# Interface mutations in a minibinder against a DUF1652 domain-containing protein

Target sequence (DUF1652 domain-containing protein): MLSTLELRDIIEKSFLPVRCRCTLAADQSLTVQLFNRGSPHYDLQVTGIRPEQLDSNRAIASLVSRMRCDLLDRQVVVPLRDAS

Starting minibinder (71 residues): GPLPYDRPAELELKDGRVLPVRIIAGIGNRPIAEAKRSDLAALEANRDQEAILRIKDNGLTIVIRLKVWNQ

Here is the predicted structure of the unmutated complex.
């Protein structure tokens, strides 16, 4: 029912004011990129998203919420140190 | 958090080395990338440099650009 074009538009608008680019890969999966630094380089990219799994507003909102959290909770690389 | 807990991942350093890391829950359930002690020198040599964390989770590939040693 919802076209791929409509789905991509909804996803991109759902991330505002964070810039988002949603594209369709050759295998028909979606790729979502978030840009949080005013740079042309993405900060977070997720590939392999199956559009058929985004079949409800709740599913789309869940994806958006997950990715917003990933973007804000950027991992700190913590090397292993002595256990003290 | 939405990042996979306790999953293997790879950290690509700016100098081209690829280190195996593990995503674990840190303080306040913030995900962190745990590296081997033997890789400490590589991490220190790339301190404050951008790195790429690559995680495969249930068909998804998640790529995050971050700074090494962000404390």

The site centers on two target strands, D43–I49 and Q75–P79, which offer backbone hydrogen bonds and nonpolar side chains, flanked by loops rich in charged residues. In the starting design, binder strand 5 pairs with the first and binder strand 3 with the second. All structures and effects described here are computational predictions assessed at the interface, not measurements.

Each design is made from, and compared with, the template, meaning the best design so far. Residues belong to the binder unless marked as the target's.

## Strand 5 and its surroundings

L60T/L66V shortens two leucines on strand 5: L60, which rests on target V46, G48 and I49, and L66, which lies against target Q75 and V77. The predicted effect is negative. No reliable binding arrangement emerges. Lost nonpolar packing is a plausible cause, although the two mutations cannot be separated.

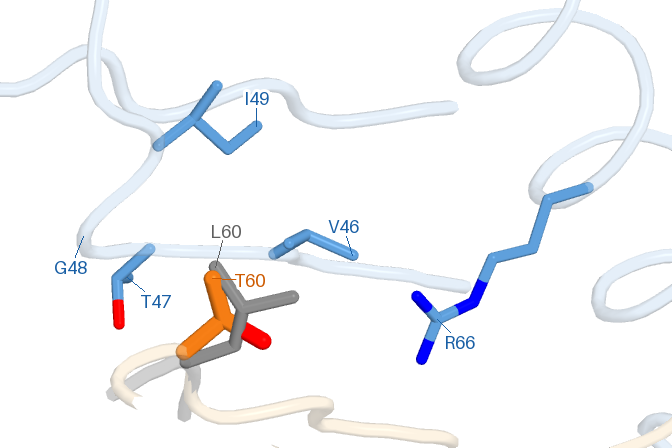
L60T near target V46, T47, G48, I49 and R66, with the old side chain gray, the new one orange and target residues blue. The close-ups each come from a single predicted structure, whose polar contacts are dashed; a bond that most other predictions lack is treated as absent in the text.

T61I replaces a strand 5 threonine whose backbone pairs with target T47. This design is expected to be a weaker binder. Its placement on the target is uncertain. Both side chains are β-branched, so the loss of the hydroxyl or the added nonpolar bulk may be responsible.

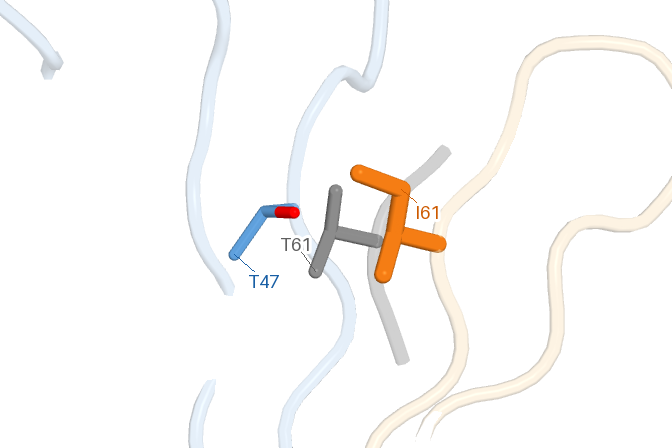
T61I beside target T47.

L53Q/G59L changes L53 on strand 4, which grazes target Q75, and loop residue G59, in marginal contact with target T47 and G48. The pair is computed to be strongly unfavorable, and the complex cannot be modelled with confidence. Glutamine could disturb the binder's own packing, or leucine could strain a loop that needs glycine's flexibility.

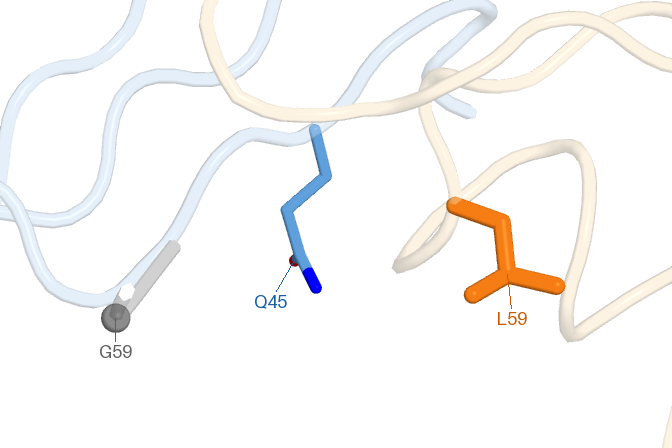
G59L near target Q45, with the variant superimposed on the template's pose.

## The N-terminal loop and the end of strand 5

P2E places a negative charge at a loop position that has no consistent contact with the target. The predicted effect is neutral, and the template is unchanged. E2 only brushes target R66, while the backbone bond between A33 and target V78 disappears. The opposite charges apparently meet too loosely to help.

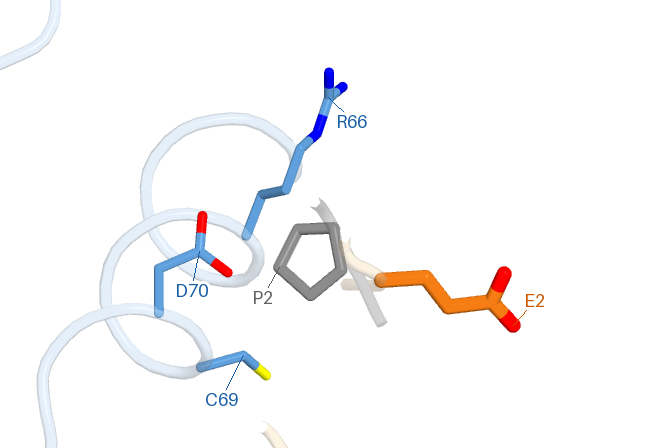
P2E with target R66, C69 and D70.

K67T/N70V alters the end of strand 5, where K67 makes no stable target contact and N70 lightly touches target V76 and V77. The predicted effect is positive, and this design becomes the template. T67 forms a backbone hydrogen bond with target V76, V70 grazes target V78, and I32 gains packing against target V77 and P79. In exchange, A33, E34 and L40 lose contacts along target V78–L80, and R22 approaches the like-charged target R81. Threonine and valine both favor β-strands and may steady the pairing, but neither mutation is tested alone.

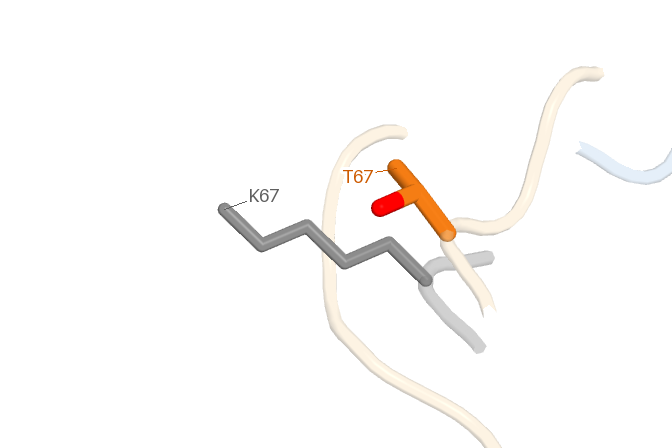
K67T, with no target residue near enough to be drawn.

W69V removes a large aromatic side chain from a strand 5 residue that contacts target V77 and shares backbone bonds with target V76 and V78. The mutation is computed to be neutral and is not retained. V69 keeps both bonds and lies against target Q75 and V77, while P31 gains a backbone bond to target V77 and D57 loses its salt bridge with target R66. The indole ring appears dispensable.

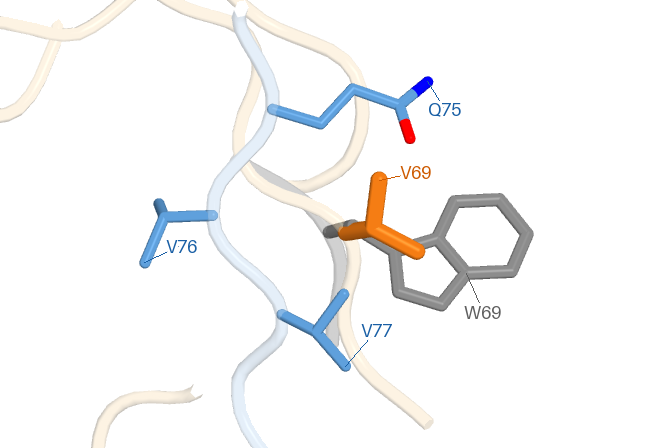
W69V against target Q75, V76 and V77.

## Strand 5, strand 2 and helix 1

I64Q puts a polar amide in the middle of strand 5, where isoleucine leans on target L44. A weaker binder is expected. Q64 still reaches target L44 and adds a hydrogen bond to the backbone of target D70, but I32 loses contact with target V77. The new bond may not repay the cost of drawing an amide out of water.

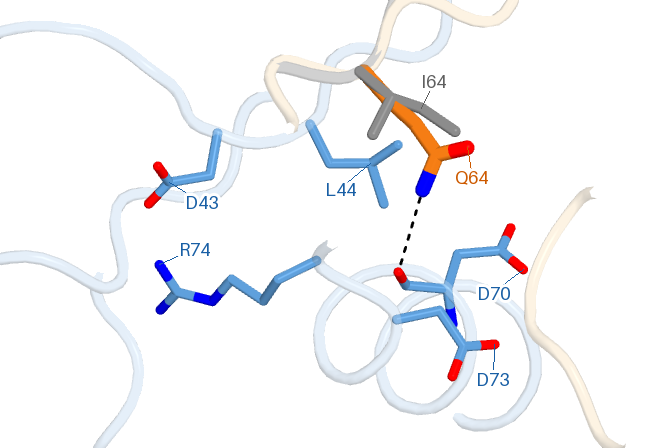
I64Q among target D43, L44, D70, D73 and R74.

G26R/I64A/W69V combines a mutation at G26, a strand 2 residue with no regular target contact, with smaller side chains at I64, next to target L44, and W69, paired with target V76 and V78. The combination is computed to be favorable, and all three mutations enter the template. R26 forms a salt bridge with target D70, A64 only skims target D43 and L44, and V69 preserves the backbone pairing. P2 also settles against target V46, R66 and M67, while the bridge from D57 to target R66 is lost. Since W69V alone is neutral, the new charge pair is a reasonable explanation, though its contribution is not isolated.

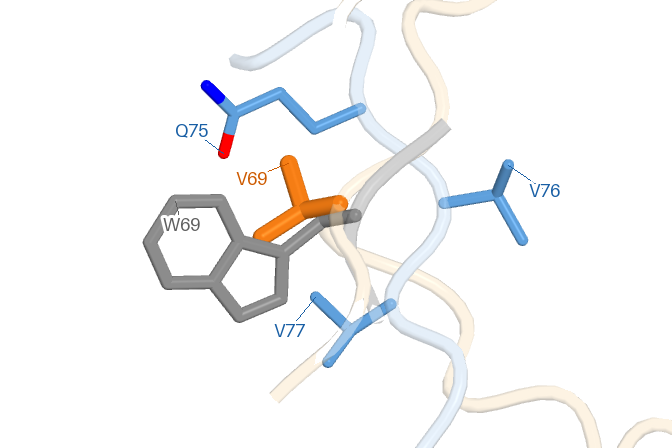
The W69V mutation of this design, with target Q75, V76 and V77.

L40Y introduces a tyrosine on helix 1, where leucine now contacts target L80. The design is expected to be a stronger binder and takes over as the template. Y40 retains that contact and hydrogen-bonds to the backbone of target R81. E44 also meets target L80, and P2 gives up its recent contacts. Tyrosine probably suits this edge of the site because it offers both a packing surface and a hydroxyl for exposed backbone.

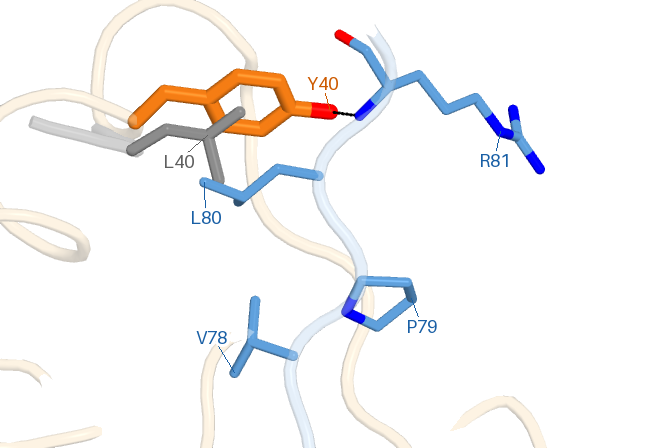
L40Y beside target V78, P79, L80 and R81.

## Strands 3 and 5 along the target strands

L66F enlarges a strand 5 side chain that, in this template, sits against target V78. The predicted effect is strongly negative. F66 lies instead on target R74, Q75 and V76, and N29 gains contact with target D73. The rigid ring may fit poorly where the chains meet, though the contacts alone do not explain so large a penalty.

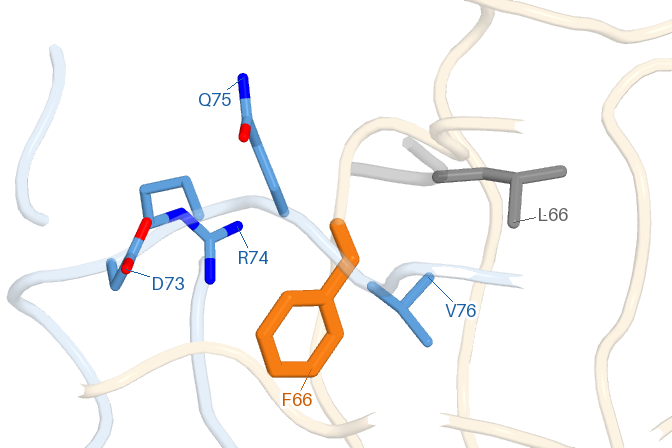
L66F with target D73, R74, Q75 and V76, the template superimposed on the new pose.

A33I/L60I changes A33 on strand 3, whose backbone pairs with target V77, and L60, currently against target L44. A much weaker binder is expected. I33 keeps the backbone bond and adds contacts with target V76 and V78, whereas I60 makes only glancing contact with target V46. Crowding at position 33, looser packing at position 60, or both could account for the result.

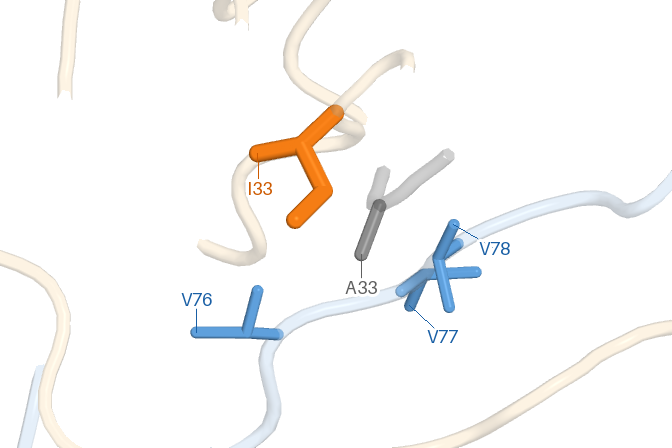
A33I against target V76, V77 and V78.

R65W exchanges a charged side chain for an aromatic one at a residue that shares backbone bonds with target R74 and V76. Predicted binding is essentially unchanged, and the template keeps arginine. W65 lies along target H41, Y42 and D43, with a backbone bond to the last of these. One set of contacts seems to compensate for the other.

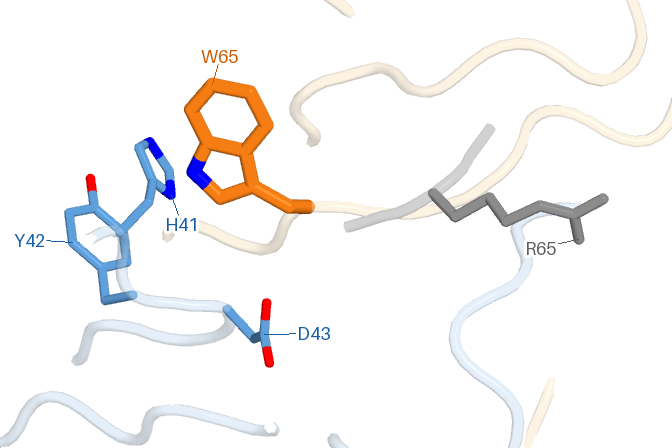
R65W with target H41, Y42 and D43, the template superimposed on the new pose.

P31W/Y40E/V63H spans three parts of the interface. P31 contacts target V76 and pairs with target V77, Y40 engages target L80 and R81, and V63 bonds through its backbone to target D43 and R74. The set is computed to be highly unfavorable. W31 adds a backbone bond to target Q75, and H63 keeps its bonds while reaching target Y42. E40 still touches target L80 but lacks the bond to target R81. That loss may contribute, although the three effects are not separable.

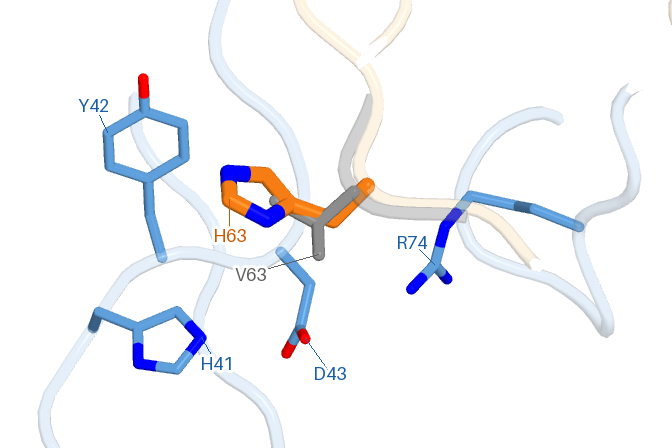
V63H among target H41, Y42, D43 and R74.

L60F places an aromatic ring at the start of strand 5, in place of the leucine touching target L44. The predicted effect is large and negative. F60 rests on target V46 and G48, N29 meets target D73, and the salt bridge between R26 and target D70 breaks. Accommodating the ring may shift the binder, which would fit a preference for leucine's shape here.

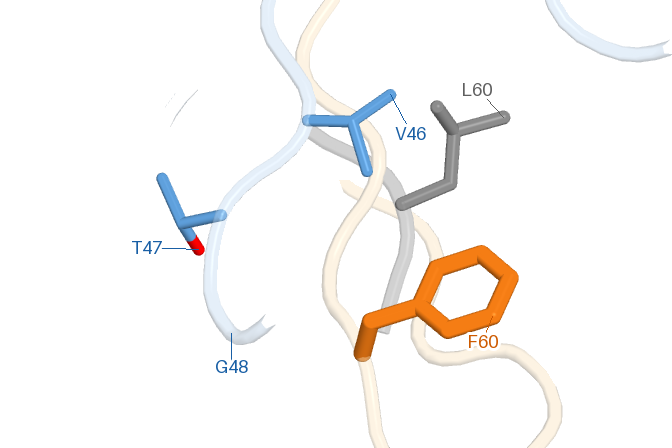
L60F with target V46, T47 and G48, the template superimposed on the new pose.

T61H replaces a threonine that now contacts target Y42 and pairs with the backbone of target Q45. The design is expected to bind about as well as the template and is not carried forward. H61 bonds through its backbone to target T47 instead. Taken with T61I, this suggests that polar side chains are better tolerated here, although the two mutations are made on different templates.

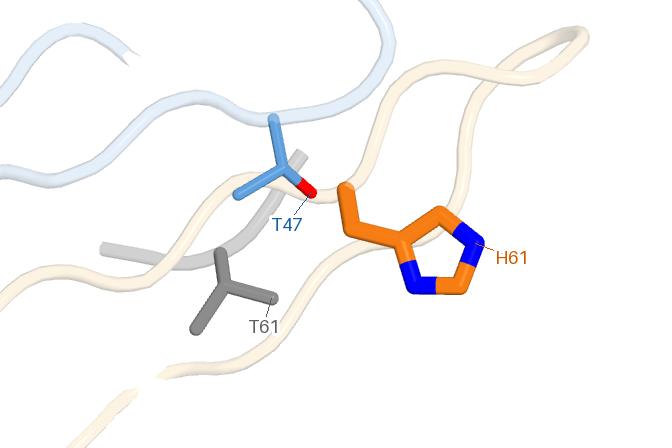
T61H beside target T47, the template superimposed on the new pose.

A33D/L53V/T61I alters A33, paired with target V77; L53, now against target V76; and T61, next to target Y42 and Q45. This design is expected to be a far weaker binder, and no dependable model of the complex results. T61I is already unfavorable alone in the starting design, and a carboxylate beside the target's valines could add to the penalty.

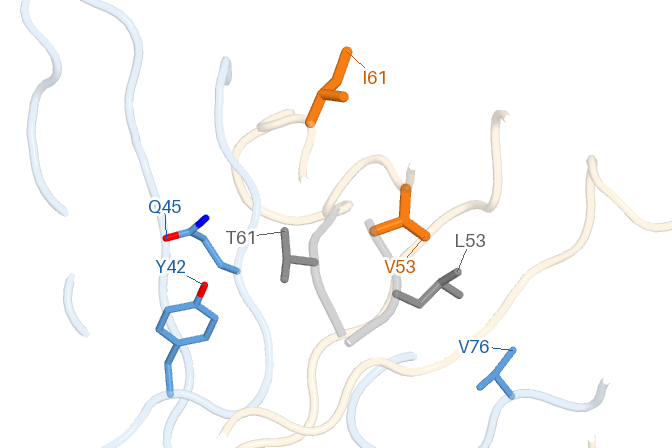
T61I and L53V with target Y42, Q45 and V76, the variant superimposed on the template's pose.

A33L/V69F enlarges two residues along the same target strand. A33 pairs with target V77, while V69 touches that valine and shares backbone bonds with target V78 and L80. The pair is computed to be strongly unfavorable. These bonds all persist, L33 adds contacts with target V76 and V78, and F69 reaches target P79. The contacts do not explain the outcome, though crowding is possible.

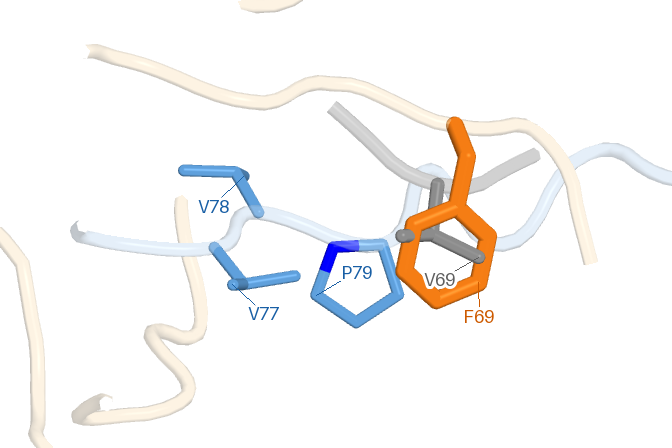
V69F against target V77, V78 and P79.

V63D introduces a carboxylate where valine lies against target D43 and makes backbone hydrogen bonds to target D43 and R74. The predicted effect is strongly positive, and the design becomes the template. D63 contacts target Y42, pairs with the backbone of target Q45 and forms a further hydrogen bond to that residue. R26 gains a salt bridge with target D73, P31 moves its packing from target V76 to target D73, and the R65 backbone bonds to target R37. Aspartate may fix the alignment of strand 5 by favoring the neutral, polar target Q45 over the acidic target D43.

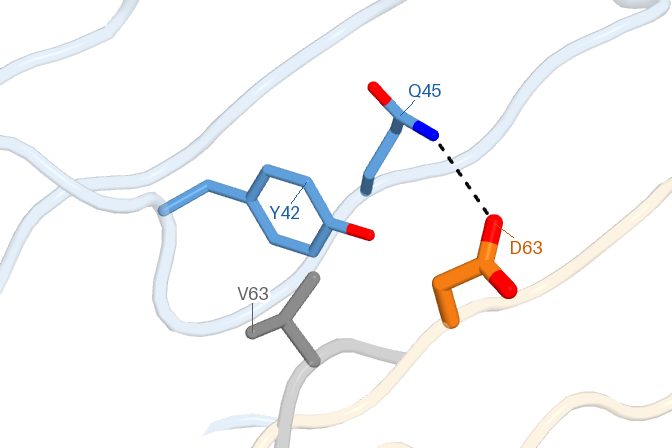
V63D with target Y42 and Q45, the preceding template superimposed on the new pose.

A33I/T61Y/L66A changes A33 and T61, whose backbones pair with target V77 and T47 respectively, and L66, which now lies across target D73–V76. The predicted effect is markedly negative. Both backbone pairings survive and I33 touches target V78, but A66 no longer reaches target D73. Binder R37 loses its bond to target R81, and R65 loses contacts with target R37 and H41. Reduced packing at position 66 and added bulk at position 33 are plausible causes, neither of them isolated.

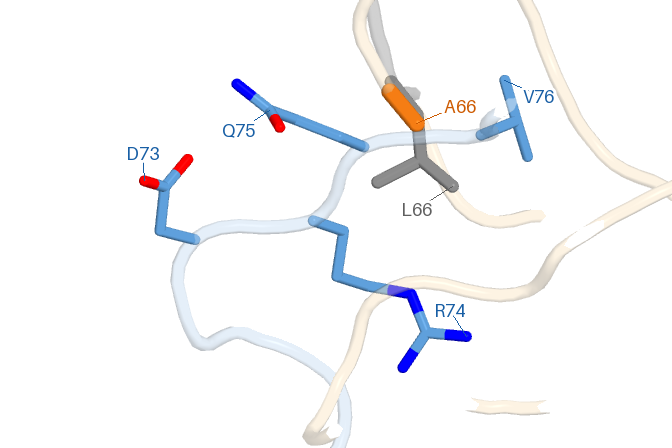
L66A with target D73, R74, Q75 and V76.

## The whole interface

The best design overall is G26R/L40Y/V63D/I64A/K67T/W69V/N70V, which is expected to be a much stronger binder than the starting design and has a confidently predicted interface.

Its sequence is: GPLPYDRPAELELKDGRVLPVRIIARIGNRPIAEAKRSDYAALEANRDQEAILRIKDNGLTIDARLTVVVQ

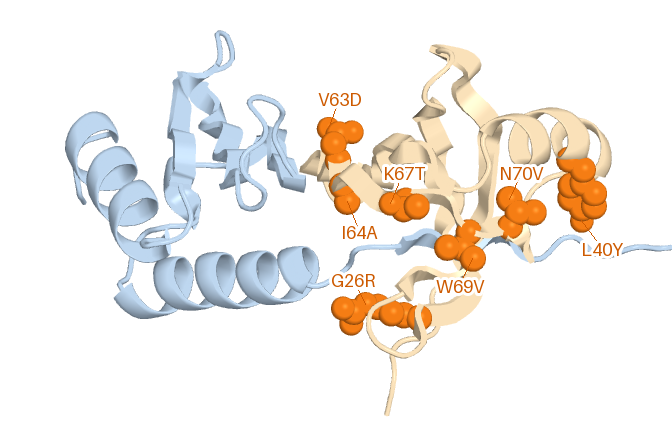
The final complex, with the target pale blue, the binder pale orange and side chains that differ from the start shown as orange spheres.

The predictions favor a binder that pairs its backbone with both target strands. Positions 61, 63 and 65 bond to target T47, Q45 and D43, positions 67, 69 and 71 follow target R74–L80, and positions 31 and 33 hold target V77. Small, strand-forming threonine and valine suit positions 67, 69 and 70, although tryptophan does about as well at 69.

The clearest side-chain preferences are aspartate at position 63, facing target Q45, and tyrosine at position 40, against target L80 and R81. Arginine at position 26, near target D70 and D73, and alanine at position 64 are supported only as part of a combination. Leucine is favored at positions 60 and 66, while position 61 accepts threonine or histidine and position 65 accepts arginine or tryptophan.

The predictions disfavor phenylalanine at 60 or 66, isoleucine at 61 and glutamine at 64. Every design that enlarges A33 also fares much worse, always alongside other mutations, so alanine is the prudent choice there. In general, they favor well-placed polar groups around closely paired strands over additional hydrophobic bulk.